# Designing a minibinder for RNA polymerase sigma-28 factor

The target is RNA polymerase sigma-28 factor from Bacillales.

Target sequence: MGNEISLIDILKSESEDVIDMIQLSMELEKIKEYIDILDEREKEVIVKRFGLGLDKEKTQREIAKALGISRSYVSRIEKRALMKMFHEFVRAEKEKKAKE

Starting binder, the first template: DDDDDDDDDDDPSLFRLALLLLFGAARAIFDPESGRQKERLLVRAARRAGASDPRIRARYIRRIRSILRENGLSEREVRQGISYVRSVLDEAAR

A model of the two together, with the target as the first chain:
Amino acid sequence: MGNEISLIDILKSESEDVIDMIQLSMELEKIKEYIDILDEREKEVIVKRFGLGLDKEKTQREIAKALGISRSYVSRIEKRALMKMFHEFVRAEKEKKAKE
Amino acid sequence: DDDDDDDDDDDPSLFRLALLLLFGAARAIFDPESGRQKERLLVRAARRAGASDPRIRARYIRRIRSILRENGLSEREVRQGISYVRSVLDEAAR
Repeated sequence: MGNEISLIDILKSESEDVIDMIQLSMELEKIKEYIDILDEREKEVIVKRFGLGLDKEKTQREIAKALGISRSYVSRIEKRALMKMFHEFVRAEKEKKAKE
Repeated sequence: DDDDDDDDDDDPSLFRLALLLLFGAARAIFDPESGRQKERLLVRAARRAGASDPRIRARYIRRIRSILRENGLSEREVRQGISYVRSVLDEAAR
């Protein structure tokens, strides 16, 4: 059972922080476009780390416990997943730059 | 080796910061104007994550540099991306 921080709670403190959180969310959404290139285990780890869907974000230790594997193995899966996502991002950016 | 340094990476907010910095470095390389426009946002994100520890900063810079090199970016492009990351982390530590 996860809790979400509401925009109302944030607005009570500082409007500048709310704008930043919206912008950060937009940047993370661009990164999330690359999740579909991951295999099922990689996707499972990344989704839990980001807290996507209804689940709250998790530590590597929590994910390891949930999957019945070592935290070290979770760390390696995570690094591999991020490398795949970033590689695709760079490839797309190079293609975009080449058209200019 | 990675296991010894992973305790700080266990934190979900530091994980998100690492992602934002890595992708921000690439943006600074391929679209410097967009990188400059997002710089203040990344500085604030770094402050919120508490990324002022010099060991965490050094690890982030080292890891990002390695990733940029592995993706076929020139030494000049790598230097440009790392300069951006360092600028963000330095400002966040003020």

All structures here are modeled, and every effect on binding is a prediction drawn from them, not a measurement.

## Leu20→Phe + Glu77→Asp

Problem: Binder Leu20 rests against target Leu24 and Leu28, while binder Glu77 grazes target Lys97. What do these substitutions do?

Solution: Predicted binding is essentially unchanged, so the template stays. Phe20 meets the same leucines, and Asp77 has no lasting contact. This hydrophobic patch appears to accept either large nonpolar side chain.

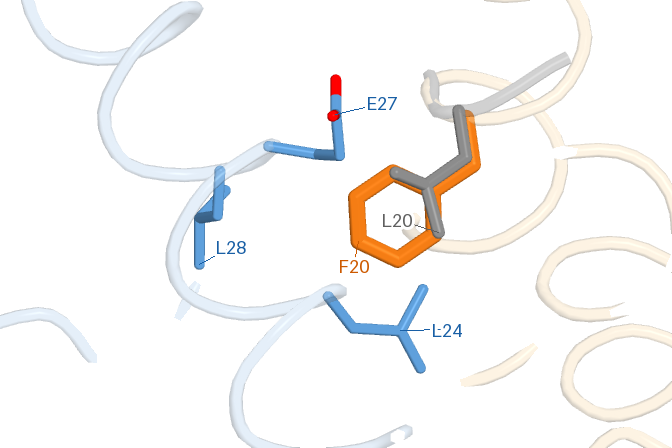
Leu20→Phe beside target Leu24, Glu27 and Leu28, with the old side chain gray, the new one orange and target residues blue. Only one of the repeated predictions is pictured each time, with dashes for its possible hydrogen bonds; a bond that most other predictions lack is treated as absent in the text.

## Pro12→Glu + Arg27→Leu

Problem: Binder Pro12 sits against target Glu57 and Thr59, and binder Arg27 forms a salt bridge with target Glu27. How does the variant compare?

Solution: It comes out behind in the prediction and is dropped. Neither new residue holds a contact, the binder shifts, and its Asp9 and Asp10 lose backbone hydrogen bonds to target Arg49. Placing an acid near target Glu57 and removing a charge pair could both contribute.

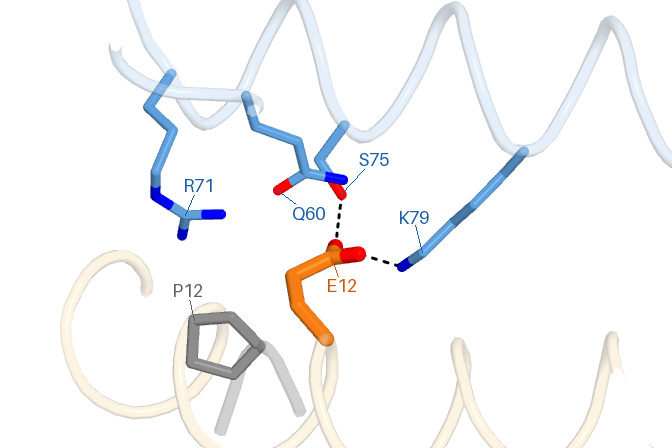
Pro12→Glu, with the old binder overlaid on the new pose, and target Gln60, Arg71, Ser75 and Lys79.

## Asp2→Asn + Arg16→Lys + Glu70→Tyr

Problem: Binder Asp2 has no stable partner, Arg16 pairs with target Glu57, and Glu70 brushes target Met83. What follows from replacing them?

Solution: The combination is predicted to strengthen binding and becomes the template. Lys16 keeps the salt bridge while lying against target Phe50 and Glu57, Tyr70 settles on target Met83, and Asn2 stays free. The added nonpolar contact may explain the gain, though no substitution is tested alone.

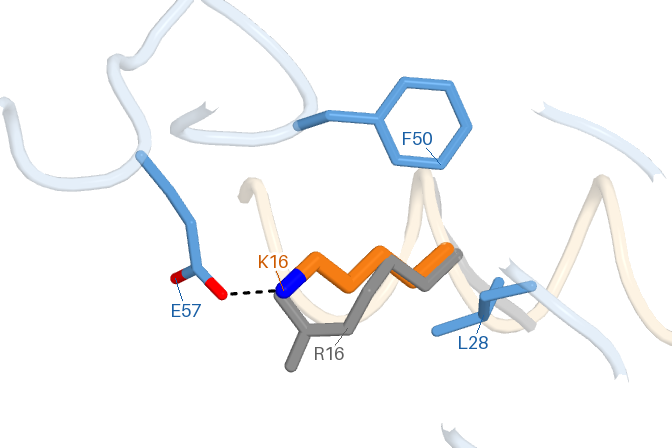
Arg16→Lys with target Leu28, Phe50 and Glu57.

## Asp7→Glu + Lys38→Asn + Leu41→Ala

Problem: Binder Asp7 and Lys38 form salt bridges with target Arg61 and Glu27, respectively. Binder Leu41 touches target Asp20, Gln23 and Leu24. What is the net effect?

Solution: The variant scores level with the template, which is retained. Glu7 loses its partner, but Asn38 hydrogen-bonds to target Gln23 and Glu27, and Ala41 reaches the same residues as the leucine. The new hydrogen bonds may offset the lost charge pairs.

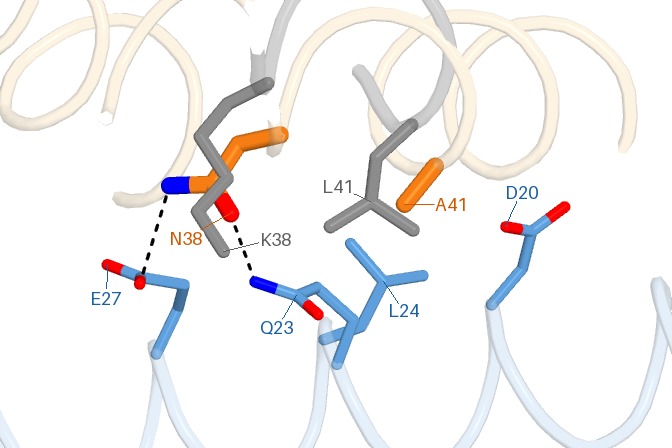
Leu41→Ala and Lys38→Asn with target Asp20, Gln23, Leu24 and Glu27.

## Asp1→Arg + Leu20→Ala

Problem: In the template, binder Asp1 pairs with target Arg76, and binder Leu20 leans on target Leu28. How does binding respond?

Solution: These substitutions are predicted to weaken it and are discarded. Arg1 finds no partner, and Ala20 only skims target Leu24 and Leu28. Alanine is probably too short for a patch that accepts phenylalanine, but the charge reversal may also be costly.

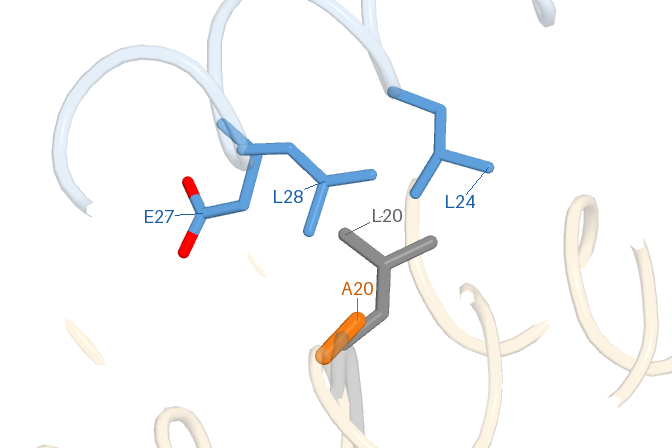
Leu20→Ala with target Leu24, Glu27 and Leu28.

## Asp10→Glu + Lys38→Glu

Problem: Binder Asp10 hydrogen-bonds with target Arg49, Gln60 and Arg61, pairs with the Arg61 charge and touches target Thr59. Binder Lys38 pairs with target Glu27. What does glutamate do at both sites?

Solution: The variant scores below the template and is set aside. Glu10 retains only a faint contact with target Thr59, suggesting that the network depends on aspartate's shorter reach. Glu38 faces the like charge of target Glu27, a likely further penalty.

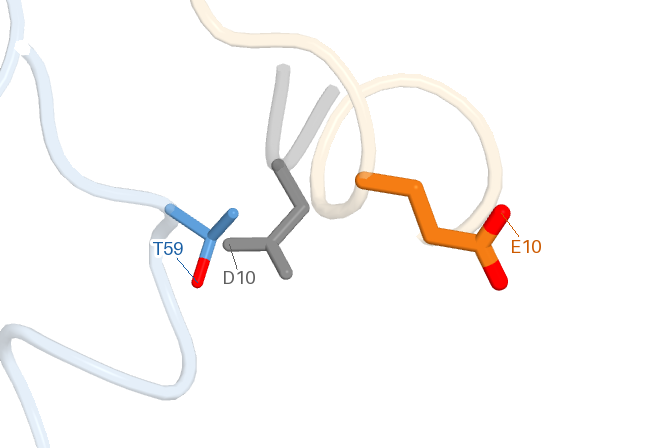
Asp10→Glu near target Thr59, with the old binder overlaid on the new pose.

## Asp10→Ser + Leu20→Arg + Tyr70→Ile

Problem: Binder Asp10 holds its polar network around target Arg61, Leu20 contacts target Leu28, and Tyr70 covers target Met83. Where does this variant land?

Solution: It falls far behind in the prediction, leaving the template in place. Ser10 makes no lasting contact, while Ile70 still meets target Met83. Arg20 hydrogen-bonds to the backbone of target Asp20 and lies along Leu24 and Glu27. Losing the aspartate network and bringing charge to a hydrophobic patch are both plausible causes.

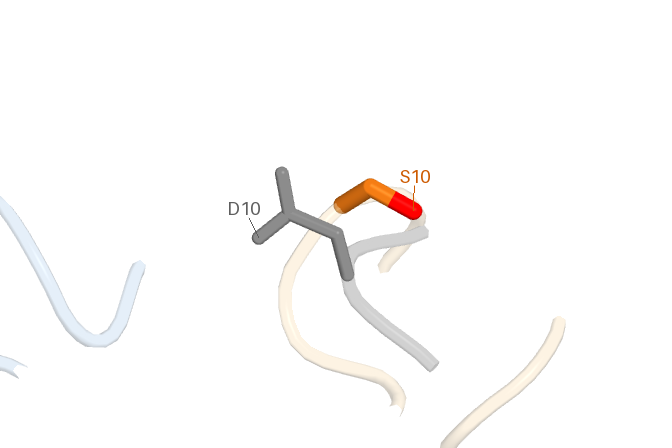
Asp10→Ser, with the old binder overlaid on the new pose and no target residue near enough to draw.

## Asp5→Trp + Asp9→Tyr

Problem: Binder Asp5 grazes target Arg71, and binder Asp9 makes a backbone hydrogen bond to target Arg49. What do aromatic side chains change?

Solution: The prediction hardly moves, and neither is kept. Trp5 hydrogen-bonds to target Glu78 and rests on Lys79 and Leu82, while Tyr9 preserves the backbone bond. Binder Asp7 loses its salt bridge to target Arg61, perhaps cancelling any gain.

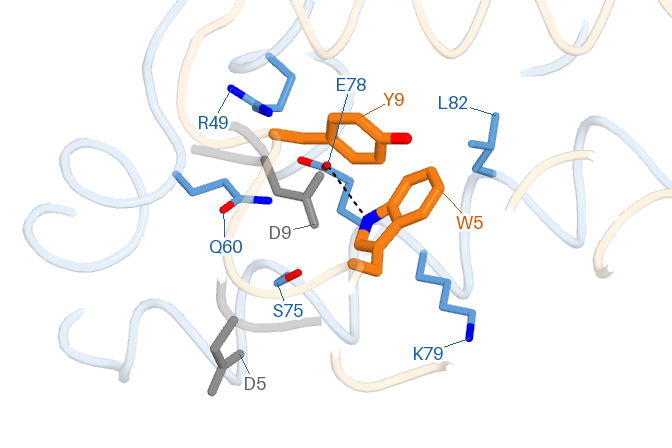
Asp5→Trp and Asp9→Tyr, with the old binder overlaid on the new pose, near target Arg49, Glu78, Lys79 and Leu82.

## Asp9→Asn + Ile67→Trp

Problem: Binder Asp9 has its backbone bond to target Arg49, and binder Ile67 lies against target Met83 and Phe86. How does this pair fare?

Solution: It scores about even, so the template stands. Asn9 keeps the bond, which seems tolerant of different side chains. Trp67 extends to target Leu82 as well, suggesting room for bulk but no evident reward for it.

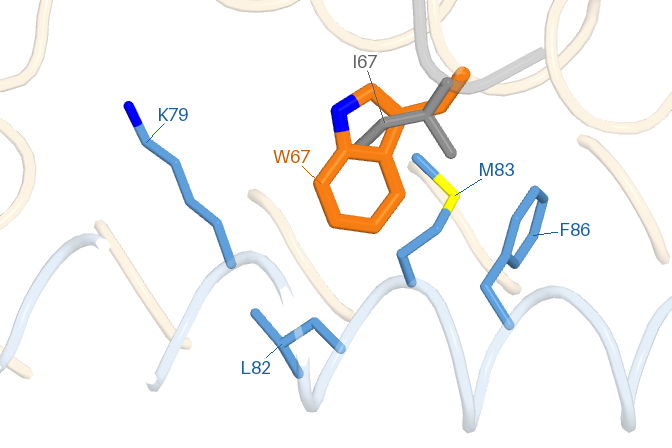
Ile67→Trp with target Lys79, Leu82, Met83 and Phe86.

## Asp9→Glu + Tyr70→Arg + Asn71→Thr

Problem: Binder Asp9 bonds to target Arg49, and Tyr70 covers target Met83. Binder Asn71 touches target Phe86 and hydrogen-bonds to His87. What results?

Solution: Predicted binding stays about the same, and the template is unchanged. Glu9 adds hydrogen bonds to target Gln60 and Ser75 and a salt bridge to Lys79. Arg70 remains on target Met83, while Thr71 touches target Phe86 and His87 without the hydrogen bond. That loss might balance the gains.

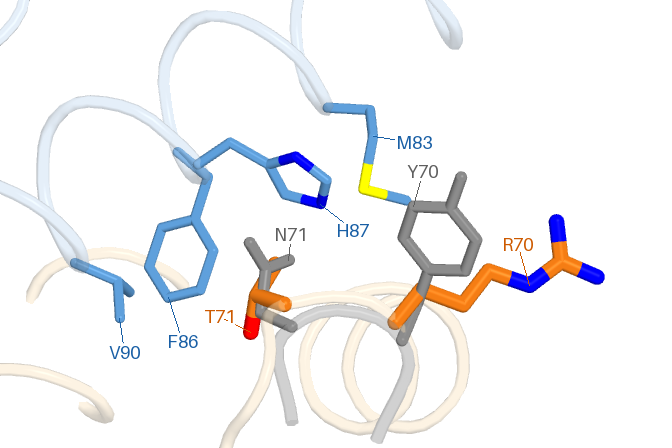
Asn71→Thr and Tyr70→Arg with target Met83, Phe86, His87 and Val90.

## Asp9→Glu + Tyr70→Arg + Asn71→Ala

Problem: Binder Asp9 and Tyr70, which contact target Arg49 and Met83, change as before. What if alanine replaces binder Asn71 beside target Phe86 and His87?

Solution: This variant comes out ahead in the prediction and becomes the template. Glu9 again reaches target Ser75 and Lys79, Arg70 gains a backbone hydrogen bond to target His87, and Ala71 nestles against target Phe86 and Val90. Only position 71 differs from the previous variant, so alanine is favored over threonine here, probably because a small nonpolar group fits this surface more closely.

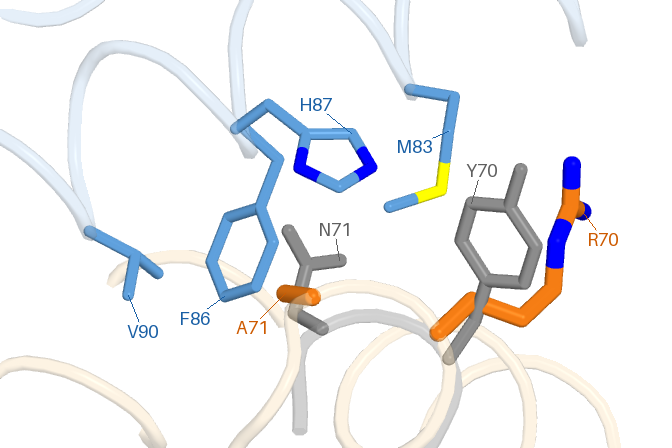
Asn71→Ala and Tyr70→Arg with target Met83, Phe86, His87 and Val90.

## Phe15→Tyr + Phe23→Leu + Arg48→Gln

Problem: Binder Phe15 sits among target Ile46, Arg49, Phe50, Glu78 and Leu82. Binder Phe23 contacts target Ile31, Phe86 and Phe89, and binder Arg48 pairs with target Asp17 and Asp20. What is the effect?

Solution: The set is predicted to weaken binding greatly and is rejected. Tyr15 moves toward target Lys79, leaving Ile46, Arg49 and Phe50, perhaps because its hydroxyl fits poorly there. Leu23 loses the target's aromatic rings, and Gln48 loses the salt bridges. Any of these could contribute.

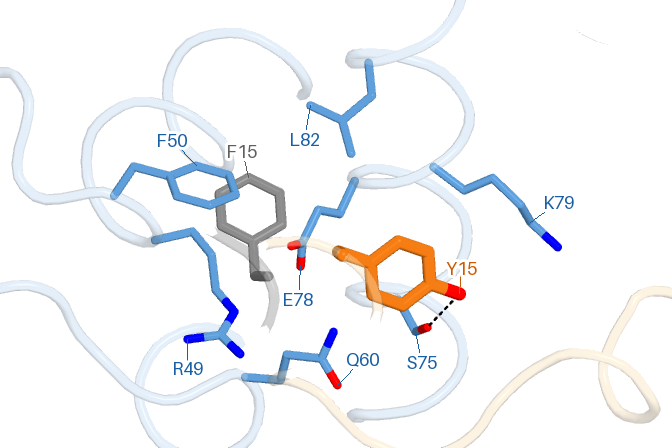
Phe15→Tyr with target Arg49, Phe50, Glu78, Lys79 and Leu82.

## Asn2→Tyr + Phe23→Pro

Problem: Binder Asn2 has no stable partner, while binder Phe23 spans target Ile31, Phe86 and Phe89. How do tyrosine and proline compare?

Solution: The variant scores far below the template and is dropped. Tyr2 stays free, and Pro23 reaches only target Phe89. Proline can distort a helix, but the earlier leucine variant also fares badly, so losing the aromatic ring is a likely shared cause.

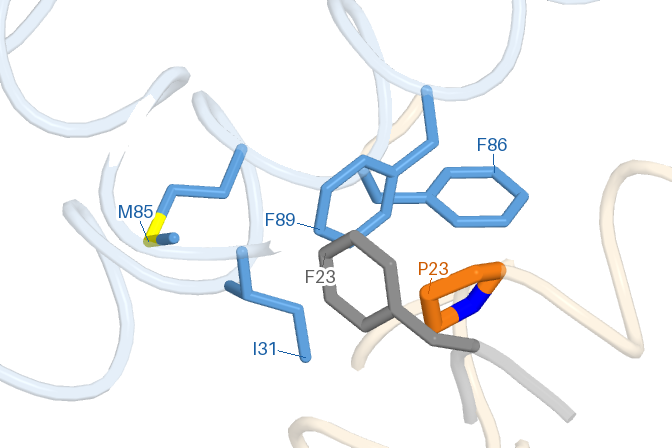
Phe23→Pro with target Ile31, Met85, Phe86 and Phe89.

## Asp6→Glu + Leu19→Ala + Lys38→Asn + Ile67→Met

Problem: Binder Asp6 pairs with target Arg71, and Lys38 with target Glu27, close to target Lys30. Binder Leu19 touches target Ile31, Phe50 and Leu82, and Ile67 touches target Met83 and Phe86. What happens?

Solution: Together the substitutions are predicted to strengthen binding, giving a new template. Glu6 lies along target Arg71 and keeps the salt bridge. Asn38 just brushes target Glu27, with no like charge facing Lys30. Ala19 retains only target Phe50, and Met67 meets target Leu82 and Met83. Binder Leu22 and Phe23 newly reach target Leu82 and Met85, respectively. The smaller residue at 19 may let its helix settle closer, though its contribution is not isolated.

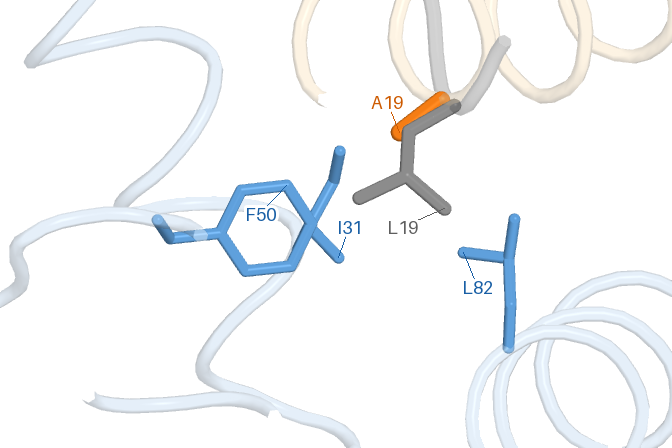
Leu19→Ala with target Ile31, Phe50 and Leu82.

## Phe15→Ala + Phe30→Leu

Problem: Binder Phe15 contacts target Ile46, Arg49, Phe50 and Glu78, and binder Phe30 contacts target Val90, Glu93 and Lys94. What does removing both rings do?

Solution: The prediction shows little difference, and the template is kept. Ala15 touches only target Arg49, and Leu30 retains target Val90 and Lys94. The contacts do not readily explain this tolerance. It suggests that lost Phe15 contacts alone may not account for the tyrosine variant's decline.

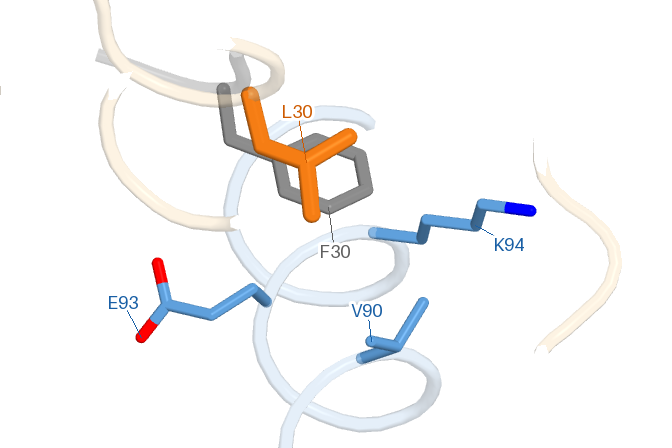
Phe30→Leu with target Val90, Glu93 and Lys94.

## Gly24→Asn + Ala26→Gly

Problem: Binder Gly24 has no lasting contact, and binder Ala26 rests on target Phe86 and Phe89. How does this variant compare?

Solution: It scores above the template and is carried forward. Asn24 grazes target Glu27, and Gly26 only skims the phenylalanines. Binder Ala19, Phe23 and Arg27 gain contacts with target Leu82, Tyr34 and Phe89, respectively. Removing the methyl group may let the helix seat more snugly, but the substitutions are not tested separately.

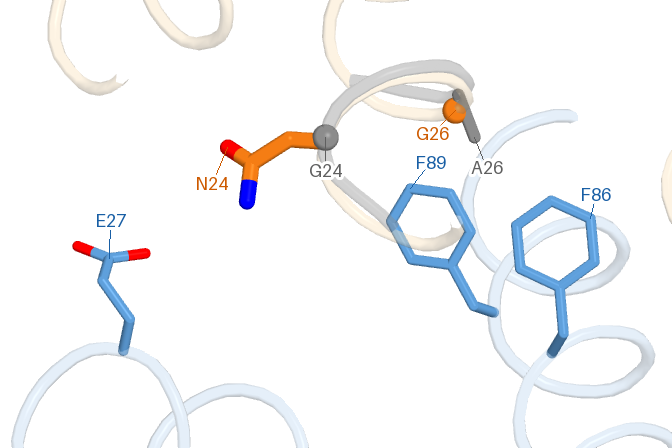
Ala26→Gly and Gly24→Asn with target Glu27, Phe86 and Phe89.

## What the target wants from a binder

That last variant is the best overall, coming out far ahead of the starting binder in the prediction, with a confidently modeled interface.

Its sequence: DNDDDEDDEDDPSLFKLAALLLFNAGRAIFDPESGRQNERLLVRAARRAGASDPRIRARYIRRIRSMLRRAGLSEREVRQGISYVRSVLDEAAR

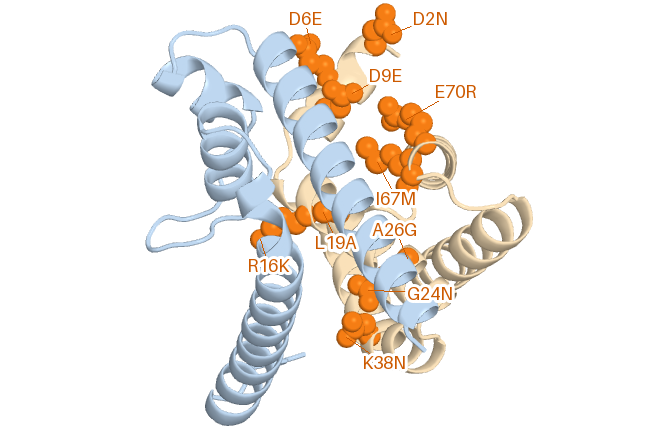
The whole final complex, with the target pale blue, the binder pale orange and side chains that differ from the start shown as orange spheres.

The predictions favor aspartate at binder position 10, bonded to target Arg49, Gln60 and Arg61, with glutamates at 6 and 9 facing target Arg71 and Lys79. They favor phenylalanine at binder position 23 against target Ile31, Tyr34, Met85, Phe86 and Phe89, and a large nonpolar residue at 20 beside target Leu28.

Small side chains at binder positions 19, 26 and 71 appear to suit the hydrophobic face around target Leu82, Phe86 and Val90. Positive residues at binder positions 16, 27 and 48 complement target Glu57, Glu27 and Asp20. Binder positions 15 and 30 tolerate smaller nonpolar residues, and 67 tolerates bulk.

Most of this evidence comes from combined substitutions. With that caution, the predictions favor keeping binder Asp10, Pro12 and Phe23, and avoiding tyrosine at 15, alanine or arginine at 20, and an acid at 38 opposite target Glu27.